Scientist: The target is a DUF2170 domain-containing protein from Vibrionaceae.

Target sequence: MWNAKELAQSLNSEKFQAEAITESSLSVVVKQHAELPIAMVIQDQFMFAEAILSPVADVHNSDLLNRKLLSVTKYLSLSSFAIEKIDDQLCYVILGESSSSSTLENVELELETLARNALEVAELIEDHNQENEGK

Starting nanobody: QVKLEESGGGLVQAGGSLRLSCAASGSTTSLLLMGWFRQAPGKEREFVADILVSGGFTYYADSVKGRFTIYRDNYKNTVYLQMNSLKPEDTAVYYCNAVGSVPMPRYWGQGTQVTVSS

A model of the two together, with the target as the first chain:
Amino acid sequence: MWNAKELAQSLNSEKFQAEAITESSLSVVVKQHAELPIAMVIQDQFMFAEAILSPVADVHNSDLLNRKLLSVTKYLSLSSFAIEKIDDQLCYVILGESSSSSTLENVELELETLARNALEVAELIEDHNQENEGK
Amino acid sequence: QVKLEESGGGLVQAGGSLRLSCAASGSTTSLLLMGWFRQAPGKEREFVADILVSGGFTYYADSVKGRFTIYRDNYKNTVYLQMNSLKPEDTAVYYCNAVGSVPMPRYWGQGTQVTVSS
């Protein structure tokens, strides 16, 4: 099983920048997507990763966007969505889950996939906002 | 942001039990983890245990596994550390700690003294 320090030191430094925050938590950036920091936590037999996409308040007709996101989440490998309240503001969040005993290769795949899916969803949100401008 | 208030420290004989409490207030909905560190005189602060706020999954330091249990009260933003089978080596100031969502800020309580006499 990983601890946060071991994982942060093991990730490929050409692709990832990582810092252990506690023994059970780390901050990760996929360098190709450096503007999207990822919070990763290790708890029992699980790893959880999350990144913040945008405030709900920045989205036009967010109820419609919510339905679109639910319609596509089945097709986004290794990722899902939630709305979380962060600093008294509702935000869209993209999430990943894995085993705390996953191989390094699988952890790196999950992080890269989360970052790539986040980019794809950011484009979906941007397109949605353009389609719903003025509403 | 987040304020943490510990309570429940005190003096206890070896083999005894004690329960620490940590109440969180402020912008607590952004917290990922709540937990405990401890610092004995002349030593570095060390991790004890934490709990995932949303799911209740846990992580323990090896030195406390099987003796300490961390759990939370969903309604009061309060985390507890049940400490059983206490040893003199557990004597320390115990600090509540929280870690928020990205960019993962850390918050600390003021600490509560636990003293285990032999």

Every structure and binding verdict here is predicted from a modelled interface, not measured.

Numbering sequentially along each chain, what does the binder mutation Tyr59 to Trp do?

Colleague: The modelled interface deteriorates sharply. Tyr59, in CDR2, rests against target Glu23, Ser24 and Ile42. Tryptophan may fit poorly there, but the variant has no reliable pose to inspect.

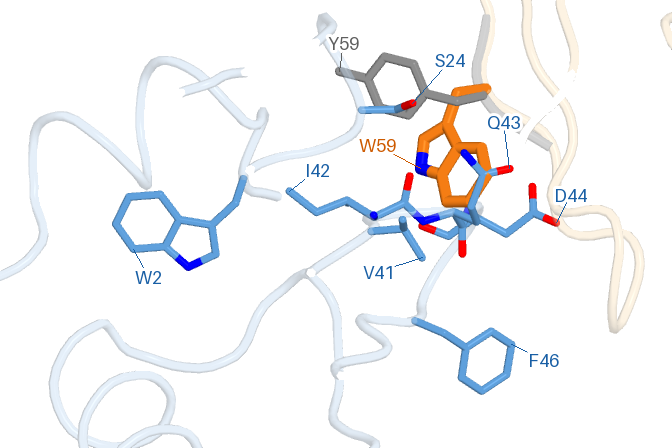
Tyr59 to Trp overlaid on the earlier pose near target Ser24 and Ile42, with the old side chain gray, the new one orange and target residues blue. Here and below, any dashes link polar atoms that lie close in one sampled model; only those that persist from model to model count as bonds in the text.

Scientist: And Tyr59 to Val?

Colleague: Again a large deterioration, with no dependable pose. Valine is probably too short to cover the surface that tyrosine does.

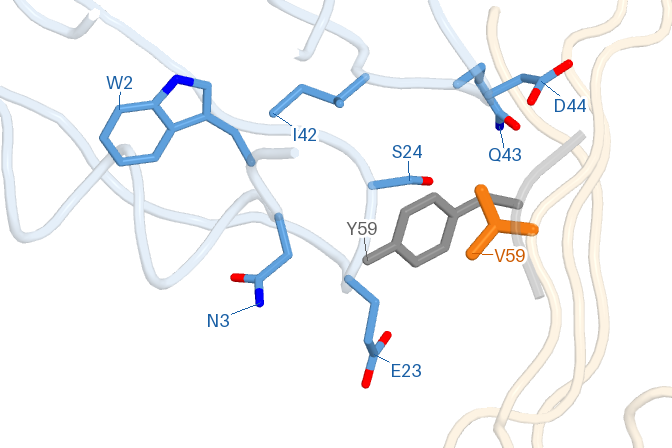
Tyr59 to Val beside target Glu23, Ser24 and Ile42.

Scientist: What about Ser101 to Ile, in CDR3?

Colleague: The modelled interface deteriorates badly. Isoleucine touches target Glu50, Ile52 and Ile86 but gives up serine's hydrogen bond to Glu50. Covering a carboxylate with pure hydrocarbon is a likely cost.

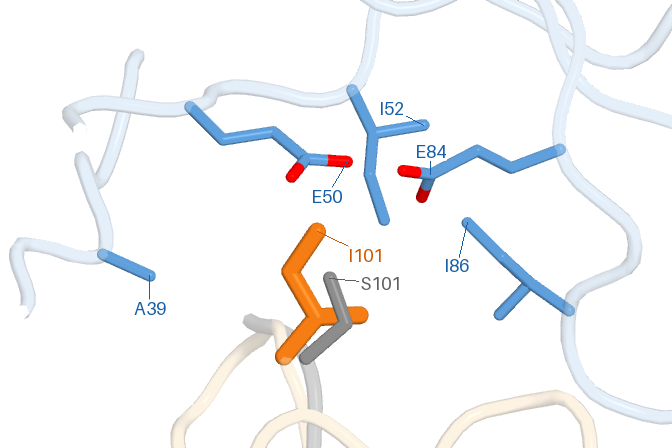
Ser101 to Ile among target Glu50, Ile52 and Ile86.

Scientist: Back in CDR2, Phe57 to Met?

Colleague: It deteriorates greatly. Phe57 lies against target Gln43, Asp44, Phe46 and Phe48. The variant cannot be placed with confidence, but those aromatic neighbours may prefer a ring to a flexible chain.

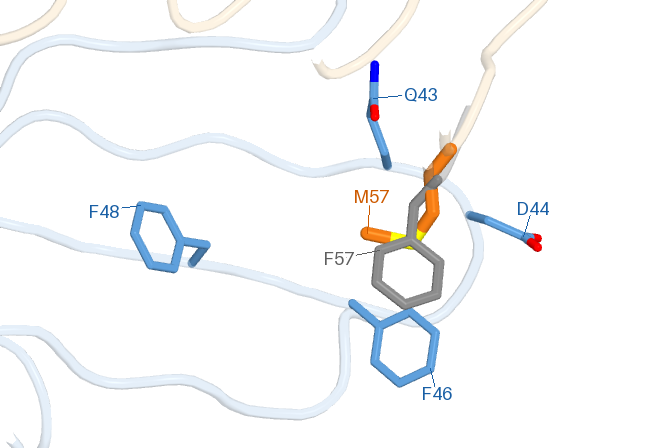
Phe57 to Met near target Phe46 and Phe48.

Scientist: And Phe57 to Tyr?

Colleague: The modelled interface improves, so this becomes the working design. Tyrosine keeps the same neighbours, and its hydroxyl may suit the polar edge of this aromatic patch, though it shows no hydrogen bond. In CDR1, binder Thr29 and Ser30 gain hydrogen bonds to the target backbone at Asp87 and Lys85, respectively.

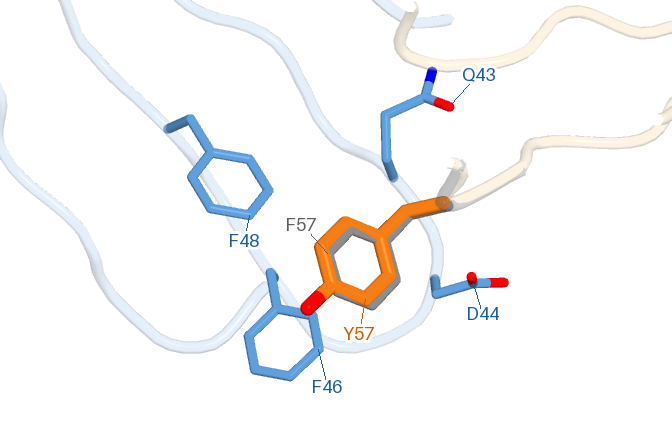
Phe57 to Tyr with target Gln43, Asp44, Phe46 and Phe48.

Scientist: What comes of Ser30 to Tyr with Leu52 to His?

Colleague: The modelled interface holds about level, and neither is kept. Tyr30 retains the backbone bond to target Lys85 and trades serine's side-chain bond for contact with target Glu84. In CDR2, His52 meets target Gln43 and Phe48 much as leucine does.

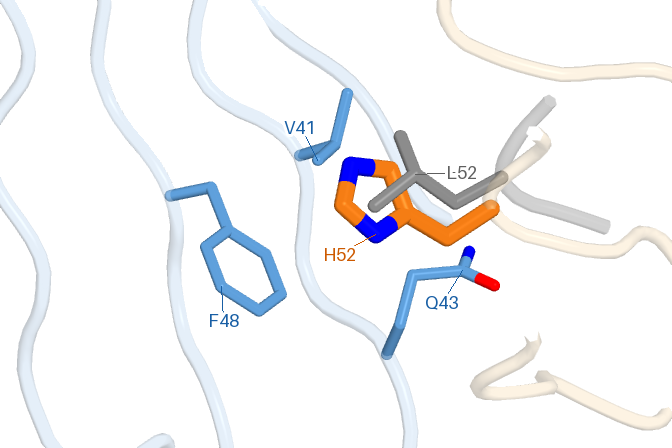
Leu52 to His beside target Gln43 and Phe48.

Scientist: The next step pairs Gly56 to Pro with Ser101 to His. How does it fare?

Colleague: The modelled interface improves, and both join the working design. Pro56 only grazes target Asp44 but may stiffen CDR2. His101 loses serine's hydrogen bond and contacts target Glu50, Ile52 and Ile86, just as isoleucine does. Its polar ring may be better tolerated beside the acid, though neither mutation can be credited alone.

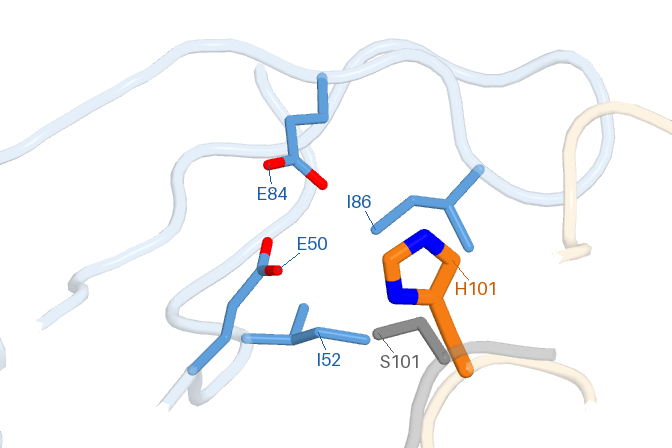
Ser101 to His among target Glu50, Ile52, Glu84 and Ile86.

Scientist: Tyr57 to Arg, together with Asn97 to Thr?

Colleague: A steep deterioration follows. Arg57 forms a salt bridge with the target's Glu97 and a backbone bond to Gln43, but of tyrosine's packing partners it keeps only Phe46. Binder position 97 loses its faint touch on target Thr22. Losing the ring is a plausible cause, as with methionine, but the effects are not separated.

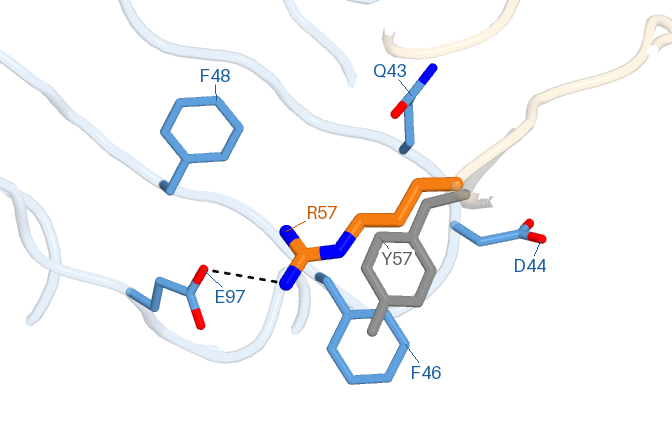
Tyr57 to Arg with target Phe46, Phe48 and Glu97.

Scientist: Within CDR3, Val102 to Ile and Arg106 to Gln?

Colleague: This pair improves the modelled interface and is carried forward. Ile102 keeps target Pro37, Ala39 and Ile52 and also reaches Ile38, perhaps filling that hydrophobic patch better. Gln106 preserves arginine's packing against target Ile21 and the hydrogen bond to its backbone. Binder His101 also gains a bond to target Glu84. Either mutation could be responsible.

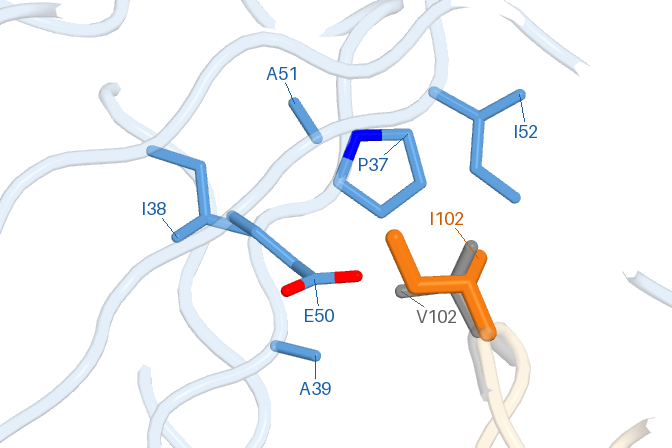
Val102 to Ile against target Pro37, Ile38, Ala39 and Ile52.

Scientist: How about Leu33 to Val with Leu52 to Ala?

Colleague: The modelled interface deteriorates. Val33, in CDR1, scarcely reaches target Val41 and Gln43. Ala52 keeps its backbone bond to Gln43 but stops packing against it and target Phe48. Both side chains seem too short.

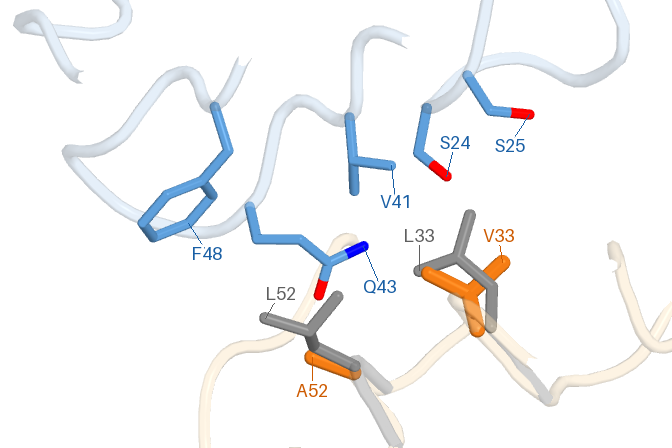
Leu33 to Val and Leu52 to Ala near target Val41, Gln43 and Phe48.

Scientist: Leu32 to Ile plus Gln106 to Tyr?

Colleague: Here it deteriorates severely. Binder position 32 makes only marginal contact either way. Tyr106 still leans on target Ile21 but lacks the bond to its backbone that arginine and glutamine both supply, which may explain part of the loss.

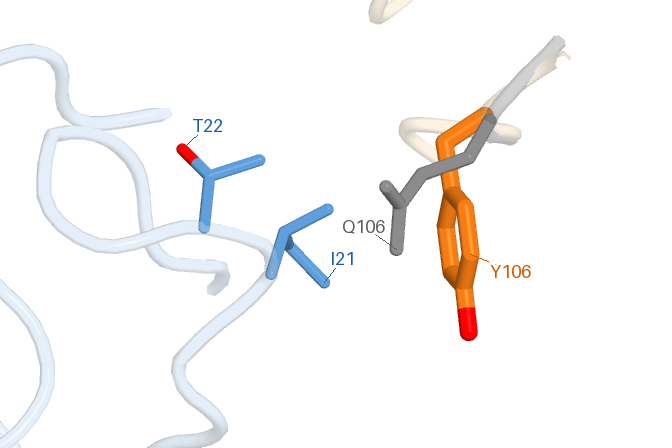
Gln106 to Tyr beside target Ile21 and Thr22.

Scientist: What happens with His101 to Arg and Pro105 to Lys?

Colleague: The modelled interface deteriorates. Arg101 makes salt bridges with target Glu50 and Glu84 but leaves target Ile52, while binder Ile102 loses target Ile38 and Ala39. Position 105 has no lasting contact before or after, though removing proline may loosen CDR3. The charge pairing apparently does not compensate.

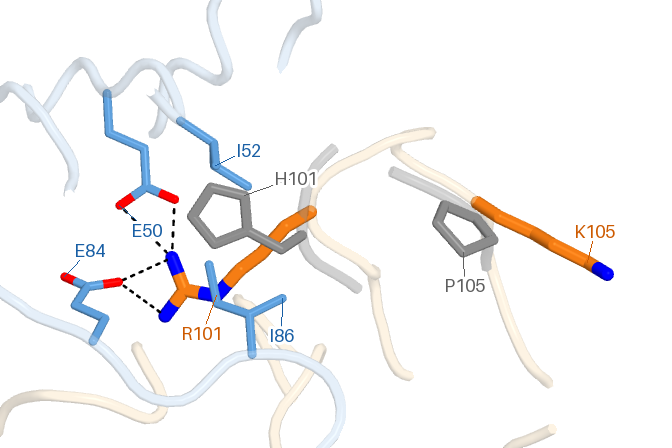
His101 to Arg and Pro105 to Lys, with target Glu50, Ile52 and Glu84.

Scientist: And Asp50 to Tyr with Val99 to Ile?

Colleague: The deterioration is large, and no trustworthy pose emerges. In the working design, Asp50 hydrogen-bonds to target Ser24 and Gln43, and Val99 touches target Ile21. A bulky ring could disrupt those bonds, but that is inference.

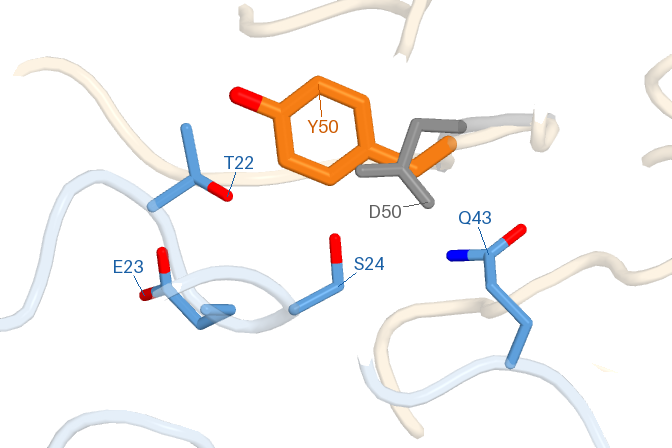
Asp50 to Tyr overlaid on the earlier pose near target Ser24 and Gln43.

Scientist: Leu32 to Tyr alongside Tyr59 to Ile?

Colleague: The modelled interface deteriorates heavily. Tyr32 gains packing with target Ala39, Val41 and Glu50, and a bond to that glutamate. However, Tyr59 by now spans target Met1, Asn3, Glu23, Ser24 and Ile42, whereas Ile59 meets only Gln43. That loss probably dominates.

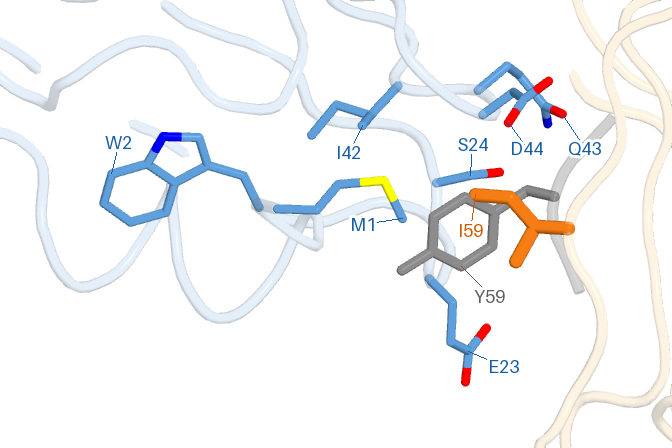
Tyr59 to Ile with target Glu23, Ser24, Ile42 and Gln43.

Scientist: What of Ser30 to His and Ile51 to Gly?

Colleague: The modelled interface is essentially unchanged, so the working design stands. His30 rests against target Asp87 instead of hydrogen-bonding to it, and binder position 51 merely brushes target Gln43 in either form.

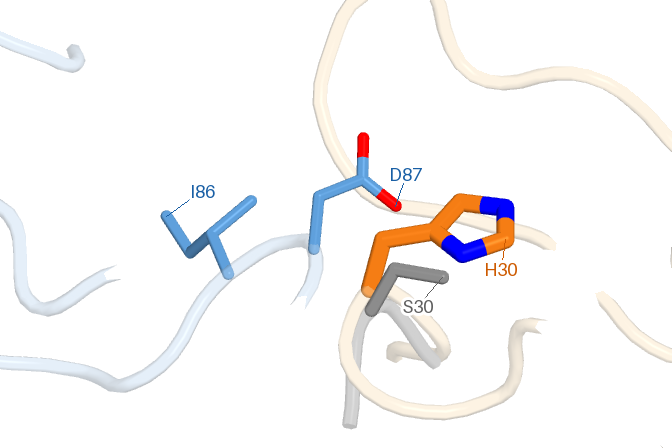
Ser30 to His near target Ile86 and Asp87.

Scientist: Leu52 to Val, by itself?

Colleague: That step brings a sharp deterioration. Valine still touches target Gln43 but loses the backbone bond to it and the contact with target Phe48. Leucine and histidine keep both, suggesting that reach matters and that branching next to the backbone fits poorly.

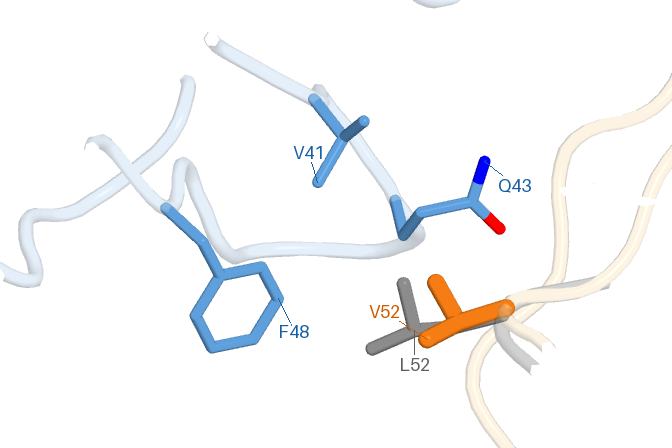
Leu52 to Val beside target Gln43 and Phe48.

Scientist: And Leu52 to Arg with Tyr59 to Thr?

Colleague: The modelled interface deteriorates greatly. Arg52 bonds to target Gln43 and still reaches Phe48, but Thr59 replaces tyrosine's broad packing with a hydrogen bond to target Ser24. The earlier steps point to position 59, without clearing the arginine.

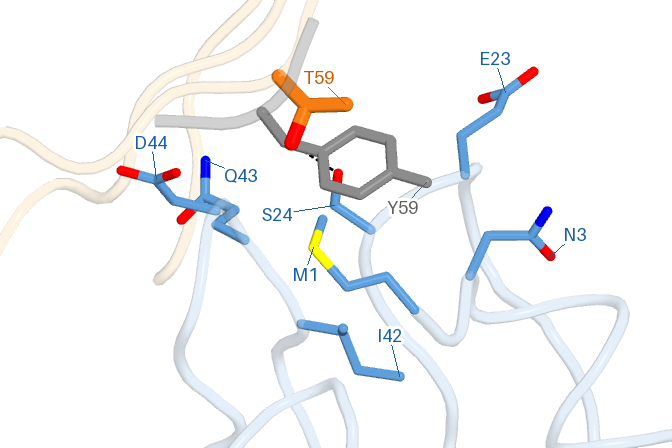
Tyr59 to Thr near target Glu23, Ser24 and Ile42.

Scientist: Which design comes out best overall?

Colleague: The one carrying Phe57 to Tyr, Gly56 to Pro, Ser101 to His, Val102 to Ile and Arg106 to Gln. Its interface is confidently modelled and far better than the starting one.

Final sequence: QVKLEESGGGLVQAGGSLRLSCAASGSTTSLLLMGWFRQAPGKEREFVADILVSGPYTYYADSVKGRFTIYRDNYKNTVYLQMNSLKPEDTAVYYCNAVGHIPMPQYWGQGTQVTVSS

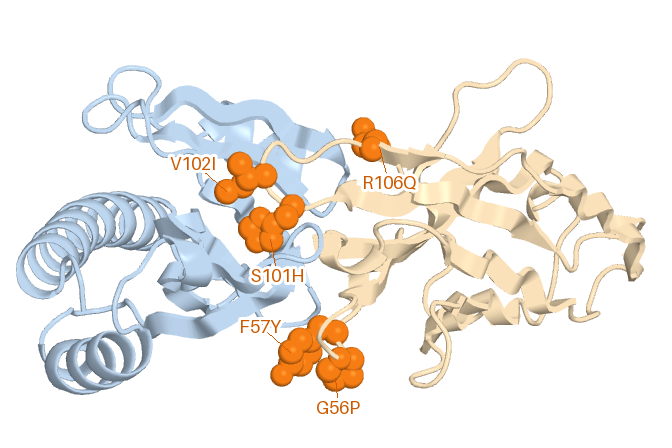
The final complex, with the target pale blue, the binder pale orange and side chains that differ from the start as orange spheres.

Scientist: So what does this target want from a binder?

Colleague: In CDR2, the predictions favor Tyr59 across target Glu23, Ser24 and Ile42, and an aromatic ring at 57, preferably tyrosine, against target Phe46 and Phe48. Around target Gln43, they favor retaining the hydrogen bonds from binder Asp50 and Thr58, with leucine's reach at 33 and 52.

In CDR3, they favor histidine at 101, where target acids border hydrophobic residues, isoleucine at 102, and a donor at 106 for the backbone of target Ile21, though these preferences come from paired mutations. Binder position 30 appears tolerant.

The predictions argue against replacing Tyr59, removing the ring at 57, shortening Leu52, putting a purely hydrophobic side chain at 101, or trading established packing for salt bridges.